The target was a GCN5-related N-acetyltransferase from Halorubrum.

Target sequence: MRVRDAVEADAAALGSMTGRPEGVVRNMIHDRSVRVGVTDEATGRDDASDGADPAGRSADDDTPVDAVAAFVAFDVRDGVVHVTNVEGDPEAVRRLFEEPVRFATREGMTVEAVLPTDGTAVDAAEAVGFAAVGSGPRIDGASTARYRFDPEEGG

Starting minibinder sequence: SEEVLQKFIKDLKKYFGEDDIVFILELLEKLGDFEKVLEKLPEYMDREGFLKAFEEYKKEVERRR

Backbone model:
């Protein structure tokens, strides 16, 4: 699995993962720091496979479509890095939580997230050094907790 | 009511992650006014999504009263 910045070509995969319209996802990619965990899949980018009828086919554009296992979005608000979205396979999410932590450590900031208490993202956050610092509100029937990472305390 | 608030939160979840929703709810509690919340939203947040959730909230309040 590779970690990279999200690009517009990822919008369809992220839209399917989140259930959000691709336009909303494209805006997220442009306006936020979004990182994706992807697998090494080569899909349909070869120009040697030309024999296909161009009518009704749009799968052969020059942009490869990586398989997206997870993503994380984060932004700075009032000098704090906020993890605002995280979804995907648990192992990939665990790896992706390192991205906002790495960014925040470089900038000398804390990282904060609000996470469902019964979800796998809590395990990922704790594994990278976040600590629970309070309760959050109930969101869509799920309890939440507030998590914080402080790079000066040695995550 | 709590049921109306939970529906609003569910509608917000269509556009926002948990951390964004907490920020919105805390700002709404502090300001007490949806238009003031809209004015204070960071530019990276989906303002149209917030407005759509607010319109559904108004409809739900009207329906129950």
């Amino acid at each position: 699995m590779r970690v990279r910045d999200a690009v517009e070509a990822d919008a369809a995969a992220l839209g399917s993962m989140t259930g959000r319209p691709e336009g909303v996802v494209r805006n997220m990619i442009h306006d936020r720091s979004v990182r994706v965990g992807v697998t090494d899949e080569a899909t349909g980018r070869d120009d040697a496979s030309d024999g296909a009828d161009p009518a009704g086919r749009s799968a052969d554009d020059d942009t490869p479509v990586d398989a997206v296992a997870a993503f994380v979005a984060f932004d700075v608000r009032d000098g704090v890095v906020h993890v605002t979205n995280v979804e995907g396979d648990p192992e990939a999410v665990r790896r992706l939580f390192e991205e906002p932590v790495r960014f925040a450590t470089r900038e000398g900031m804390t990282v904060e997230a609000v996470l469902p208490t019964d979800g796998t993202a809590v395990d990922a956050a704790e594994a990278v050094g976040f600590a629970a610092v309070g309760s959050g509100p109930r969101i869509d029937g799920a309890s939440t907790a507030r998590y914080r990472f402080d790079p000066e305390e040695g995550g | 009511s709590e049921e109306v608030l939970q529906k609003f939160i569910k509608d917000l979840k269509k556009y926002f992650g948990e951390d964004d929703i907490v920020f919105i709810l805390e700002l709404l509690e502090k300001l007490g006014d949806f238009e003031k919340v809209l004015e204070k939203l960071p530019e990276y947040m989906d303002r149209e999504g917030f407005l759509k959730a607010f319109e559904e909230y108004k409809k739900e309040v009207e329906r129950r009263r």

All structures and binding effects described here were predicted computationally, and none was measured.

## Round 1: positions 15, 21, 23 and 26

The binder mutations Y15->V, I21->Y, F23->Y and E26->S came out far behind the starting design in the prediction. Originally, loop residue Y15 had grazed target R20, while in helix 2, I21 lay against target I139, F23 rested on target R77 and E26 formed a salt bridge with target R146. The variant could not be placed reliably on the target, and no single mutation could be blamed.

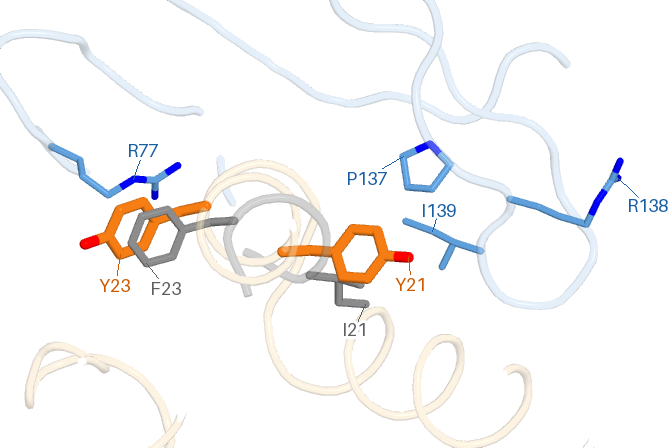
F23->Y and I21->Y are overlaid on the earlier pose near target R77, P137, R138 and I139, with old side chains gray, new ones orange and target residues blue. In every panel, a dashed line is a polar contact in that particular model; some don't hold up in repeat predictions, and the text doesn't count them.

## Round 2: position 14

K14->P came out ahead in the prediction and became the running best. The loop lysine had only brushed target R20, and proline lightly touched target R20, P21 and V24. In helix 4, binder Y44 gained contact with target D31 and a backbone hydrogen bond to target R32. Because proline restricts the backbone, it may have helped by shaping the loop.

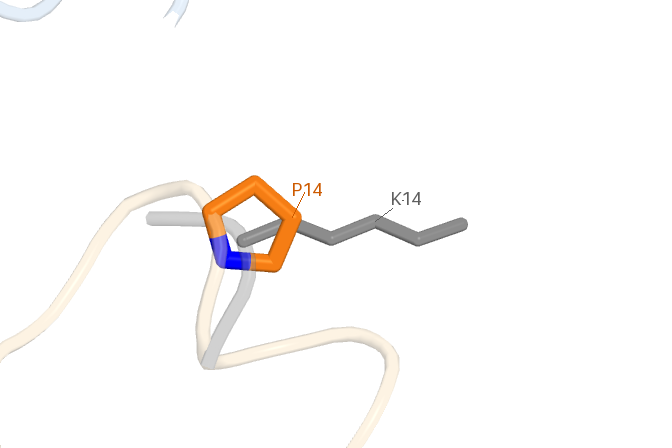
K14->P is shown with no target residue close enough to be drawn.

## Round 3: positions 13, 26, 42 and 44

The prediction put K13->N, E26->A, P42->I and Y44->F far behind the running best. K13, in helix 1, had lain against target I139 and D140, E26 had paired with target R146, and loop residue P42 had skimmed target R77. Y44 had hydrogen-bonded to that arginine, which a phenylalanine side chain cannot do. No dependable complex emerged to show which loss mattered.

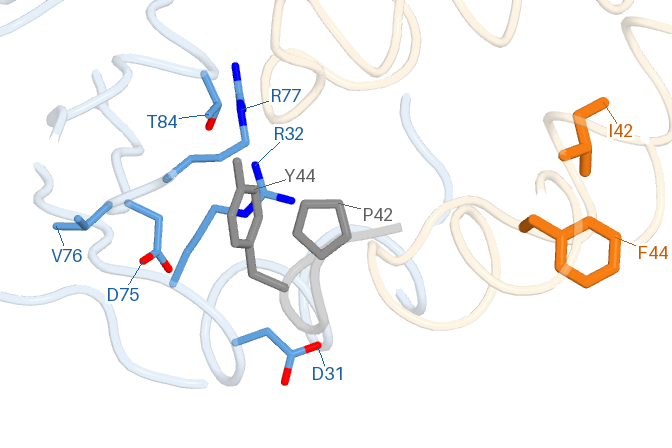
Y44->F and P42->I are overlaid on the earlier pose near target D31, R32, D75 and R77.

## Round 4: positions 13, 19, 20 and 21

Together, K13->M, D19->N, D20->E and I21->L fell far behind in the prediction, with no trustworthy binding mode. In helix 2, D19 had formed a salt bridge with target R77, and D20 had bridged target R32 and R77. K13 and I21 had both contacted target I139. Although fairly conservative, the mutations removed two charges and altered side-chain shapes at both sites, which may have been too much at once.

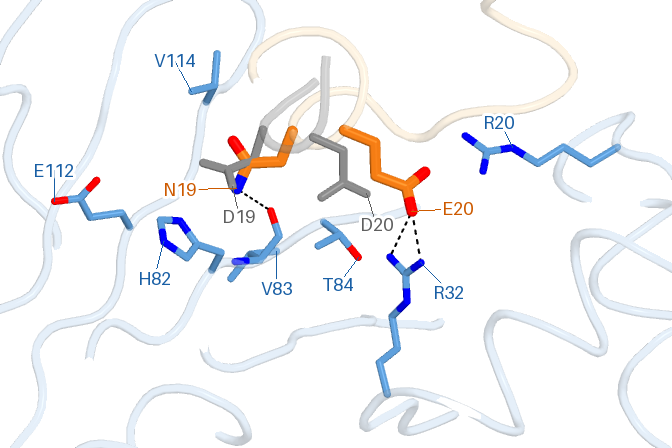
D19->N and D20->E are shown near target R20, R32, H82, T84 and V114.

## Round 5: positions 16, 19, 20 and 22

F16->Y, D19->Q, D20->E and V22->E came out behind in the prediction. Y16 preserved the loop's backbone hydrogen bond to target R20. Q19 lost the salt bridge to target R77 and the hydrogen bond to target H82, and E20 paired with target R32 but no longer R77. E22 kept valine's contacts with target V114 and P137 and added a salt bridge to target R146, which apparently did not offset the losses around R77.

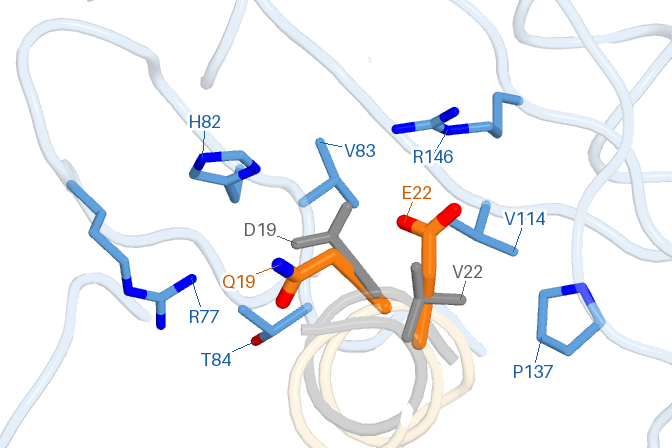
D19->Q and V22->E are shown near target R77, H82, V114, P137 and R146.

## Round 6: position 18

On its own, E18->I finished behind the running best in the prediction. Both side chains, in helix 2, contacted target V114, P116 and I139, so greater hydrophobicity brought no new partner. Meanwhile, binder K13 lost its contacts with target R20 and I139, and binder D19 exchanged packing against target H82 for T84. The branched isoleucine may have displaced its neighbours.

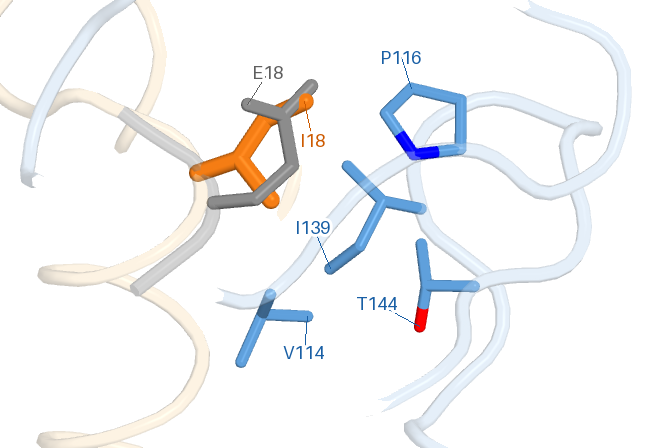
E18->I is shown beside target V114, P116, I139 and T144.

## Round 7: position 13

With K13->Q, the design came out far behind in the prediction, and its position on the target became uncertain. Lysine had made a backbone hydrogen bond to target R20 and lain along target I139 and D140. Its long aliphatic stem and positive charge plausibly suited this hydrophobic and acidic pair better than the shorter, neutral glutamine.

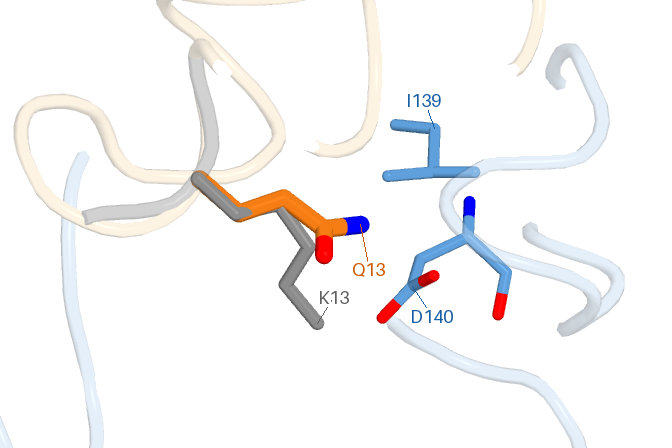
K13->Q is overlaid on the earlier pose beside target I139 and D140.

## Round 8: position 23

F23->N trailed the running best in the prediction. Asparagine formed a hydrogen bond to target R77 where the phenyl ring had rested against it. An aromatic face can cover an arginine and attract its charge, and a single, probably exposed hydrogen bond seemed a poor substitute.

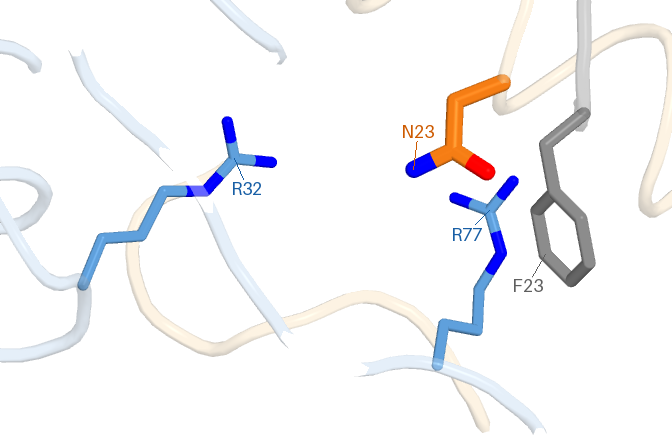
F23->N is shown near target R32 and R77.

## Round 9: position 23

The prediction placed F23->V behind the running best. Valine scarcely reached target R77. Binder L25 gained contact with target P137, but binder K13 and Y44 lost their backbone hydrogen bonds to target R20 and R32, respectively. Together with round 8, this suggested that position 23 needed size or aromaticity beyond simple hydrophobicity.

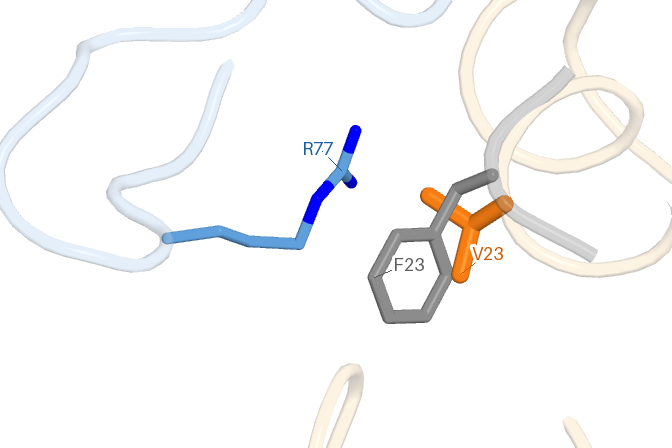
F23->V is shown beside target R77.

## Round 10: positions 10, 13, 19 and 46

K10->L, K13->Q, D19->A and D46->M came out behind in the prediction. L10 in helix 1 and M46 in helix 4 gave up marginal contacts with target D140 and V24. A19 touched only target T84, losing aspartate's links to target R77, H82 and V114. Q13, however, retained lysine's contacts, so the severe effect in round 7 evidently depended on context, for reasons the contacts did not reveal.

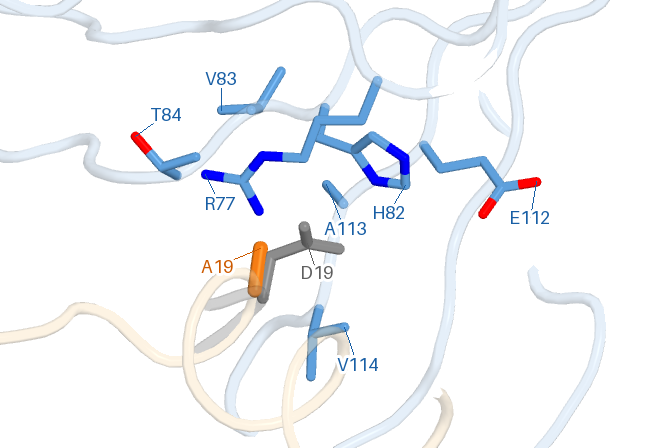
D19->A is shown near target R77, H82, T84 and V114.

## Round 11: position 19

Alone, D19->V landed far behind in the prediction and yielded no reliable complex. Valine could reproduce neither the salt bridge to target R77 nor the hydrogen bond to target H82. Since variants bearing alanine or glutamine had still docked, lost charge was probably not the whole explanation, and a branched, nonpolar side chain may have fitted poorly.

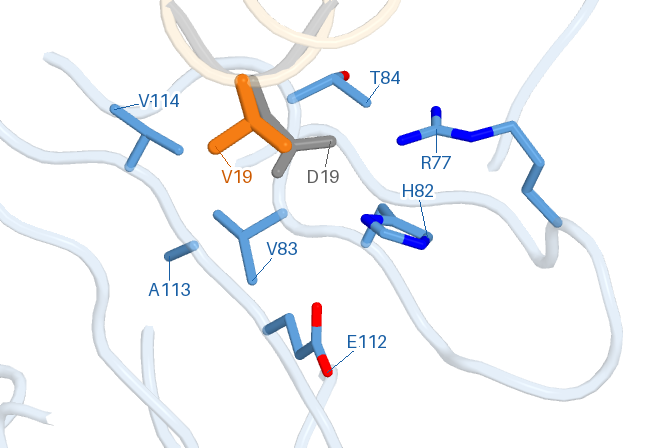
D19->V is overlaid on the earlier pose near target R77, H82, T84 and V114.

## Round 12: position 44

Y44->F came out far behind the running best in the prediction. Tyrosine had lain against target D31, R32 and D75 and hydrogen-bonded to target R77. Removing only its hydroxyl left the binding mode unresolved, suggesting that this polar tip mattered among such charged neighbours. The same mutation could have been enough to explain round 3.

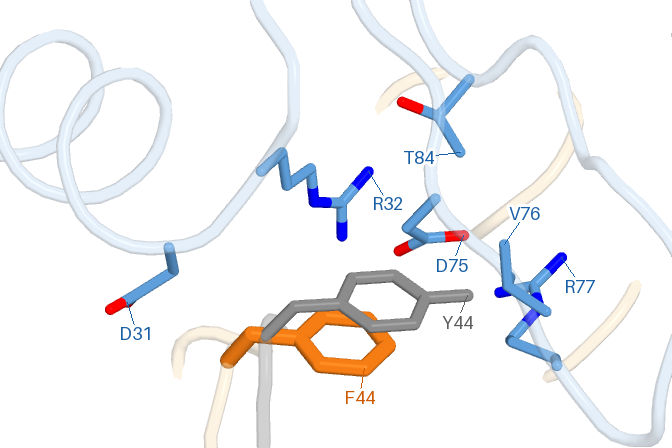
Y44->F is shown near target D31, R32, D75 and R77.

## Round 13: positions 6, 17, 19 and 44

The combination of Q6->E, G17->S, D19->L and Y44->W ended far behind in the prediction, without a credible placement. Q6, in helix 1, had hydrogen-bonded to the backbone of target R138 and D140, and loop residue G17 had grazed target R20, T84 and N85. A nonpolar residue at 19 and loss of the hydroxyl at 44 echoed rounds 11 and 12, although neither was isolated here.

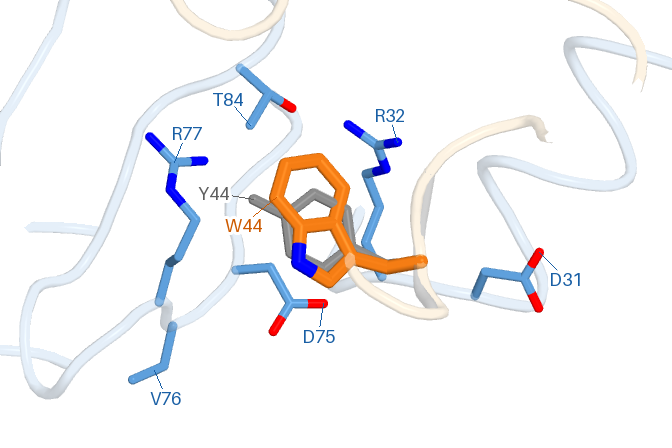
Y44->W is overlaid on the earlier pose near target D31, R32, D75 and R77.

## Round 14: positions 19, 23, 45 and 46

D19->S, F23->W, M45->F and D46->F came out far ahead in the prediction, and all four were carried forward in the new running best. S19 replaced aspartate's salt bridge and its contacts with target H82 and V114 with side-chain and backbone hydrogen bonds to target R77. W23 laid a larger ring against the same arginine. F45 only brushed target R32, and F46 made no persistent contact.

Contacts along helix 4 also shifted. Binder Y44 lost target D75 and its hydrogen bonds to target R32 and R77, but gained target N27, while binder R47 reached N27 and formed a salt bridge with target D31. The Y44 bond to R77 was thus dispensable in this setting. The gain could not be assigned to any one mutation.

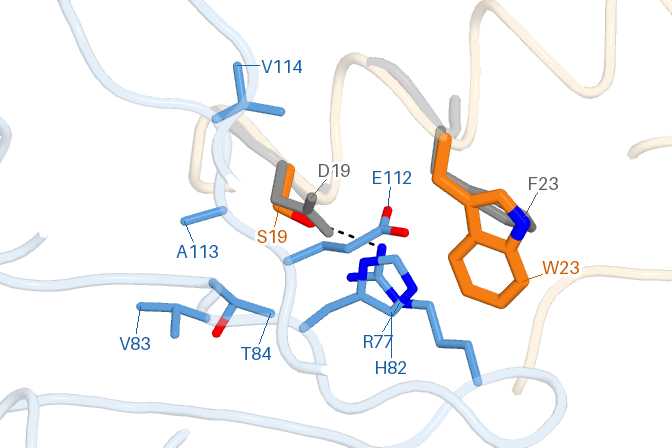
D19->S and F23->W are shown near target R77, H82, T84 and V114.

## Round 15: positions 9, 18, 22 and 47

In the prediction, I9->Y, E18->W, V22->Y and R47->W dropped far behind the running best. I9, E18 and V22 had together covered target V114, P116, P137 and I139, and R47 had paired with target D31. No convincing complex was obtained. Bulky rings may have crowded the hydrophobic patch, while tryptophan at 47 could not supply the salt bridge.

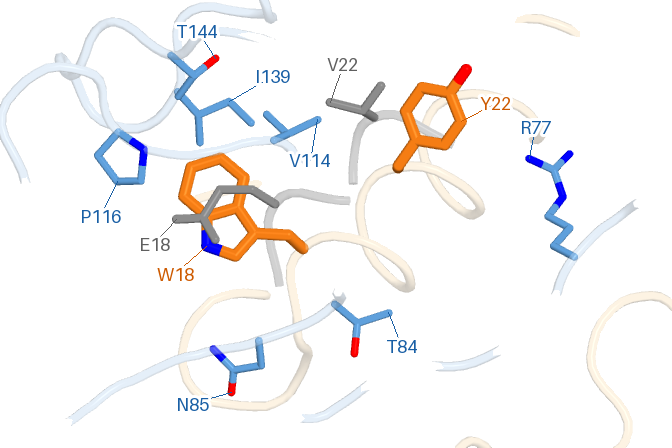
E18->W and V22->Y are shown near target R77, V114, P116 and I139.

## Round 16: positions 10, 15, 18 and 26

K10->R, Y15->R, E18->D and E26->D came out behind in the prediction. R10 lost a faint contact with target D140, and R15 only skimmed target R20 and V24, whereas tyrosine had sat against V24. The shorter D18 no longer reached target P116, though D26 still paired with target R146. Binder S19 also lost its side-chain hydrogen bond to target R77, and binder I21 lost target I139. Looser packing may have outweighed new contacts from binder W23 to target D78 and H82.

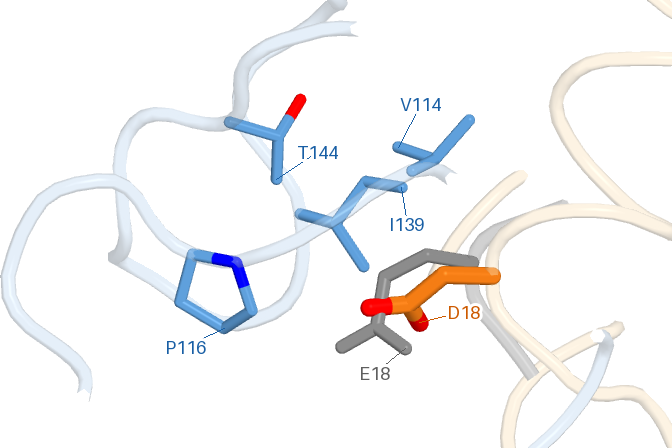
E18->D is shown beside target V114, P116, I139 and T144.

## Round 17: position 18

E18->V left the design far behind in the prediction. Valine kept target V114 but lost P116 and I139. Binder Q6, K13 and S19 lost interactions with target R138, I139 and R77, respectively, although new ones appeared, including a salt bridge from K13 to target D140. With the isoleucine and aspartate variants, this suggested that glutamate's long, flexible stem suited the site.

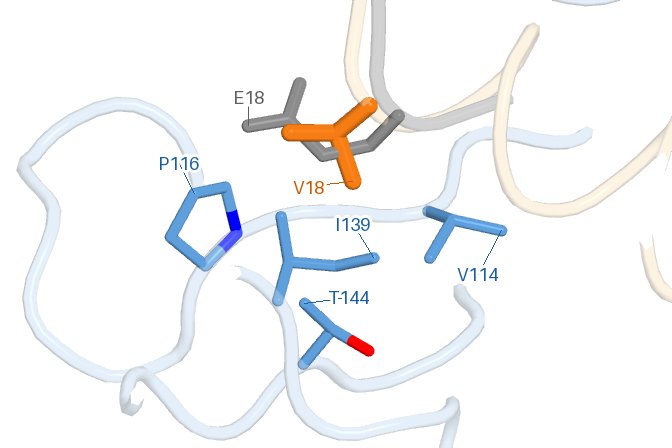
E18->V is shown beside target V114, P116, I139 and T144.

## What the predictions favored

The best design overall came from round 14. It carried K14->P, D19->S, F23->W, M45->F and D46->F, and came out far ahead of the start, with a confidently predicted interface.

Final sequence: SEEVLQKFIKDLKPYFGESDIVWILELLEKLGDFEKVLEKLPEYFFREGFLKAFEEYKKEVERRR

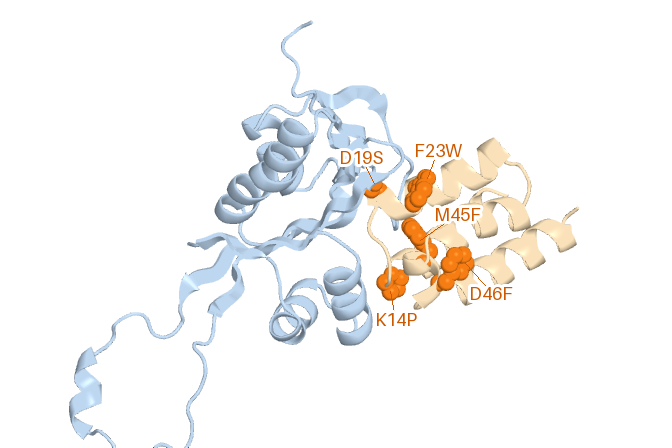
The final complex is shown with the target pale blue, the binder pale orange and side chains that differ from the start as orange spheres.

At the target's hydrophobic patch of V114, P116, P137 and I139, the predictions favored aliphatic binder residues at 9, 21 and 22 and the long stems of K13 and E18. Around target R77, they favored a large aromatic at 23, a small hydrogen-bonding residue at 19 and aspartate at 20, which also paired with target R32. Binder Y44 lay against target N27, M28, D31 and R32, and proline was preferred at loop position 14. Binder Q6, E26 and R47 supplied polar links to target R138, R146 and D31, though none was tested alone.

The predictions disfavored short or branched side chains at 18, valine at 19, small residues at 23, removal of the Y44 hydroxyl and, less consistently, glutamine at 13. Variants that put bulky aromatics against the hydrophobic patch also came out behind, always alongside other mutations.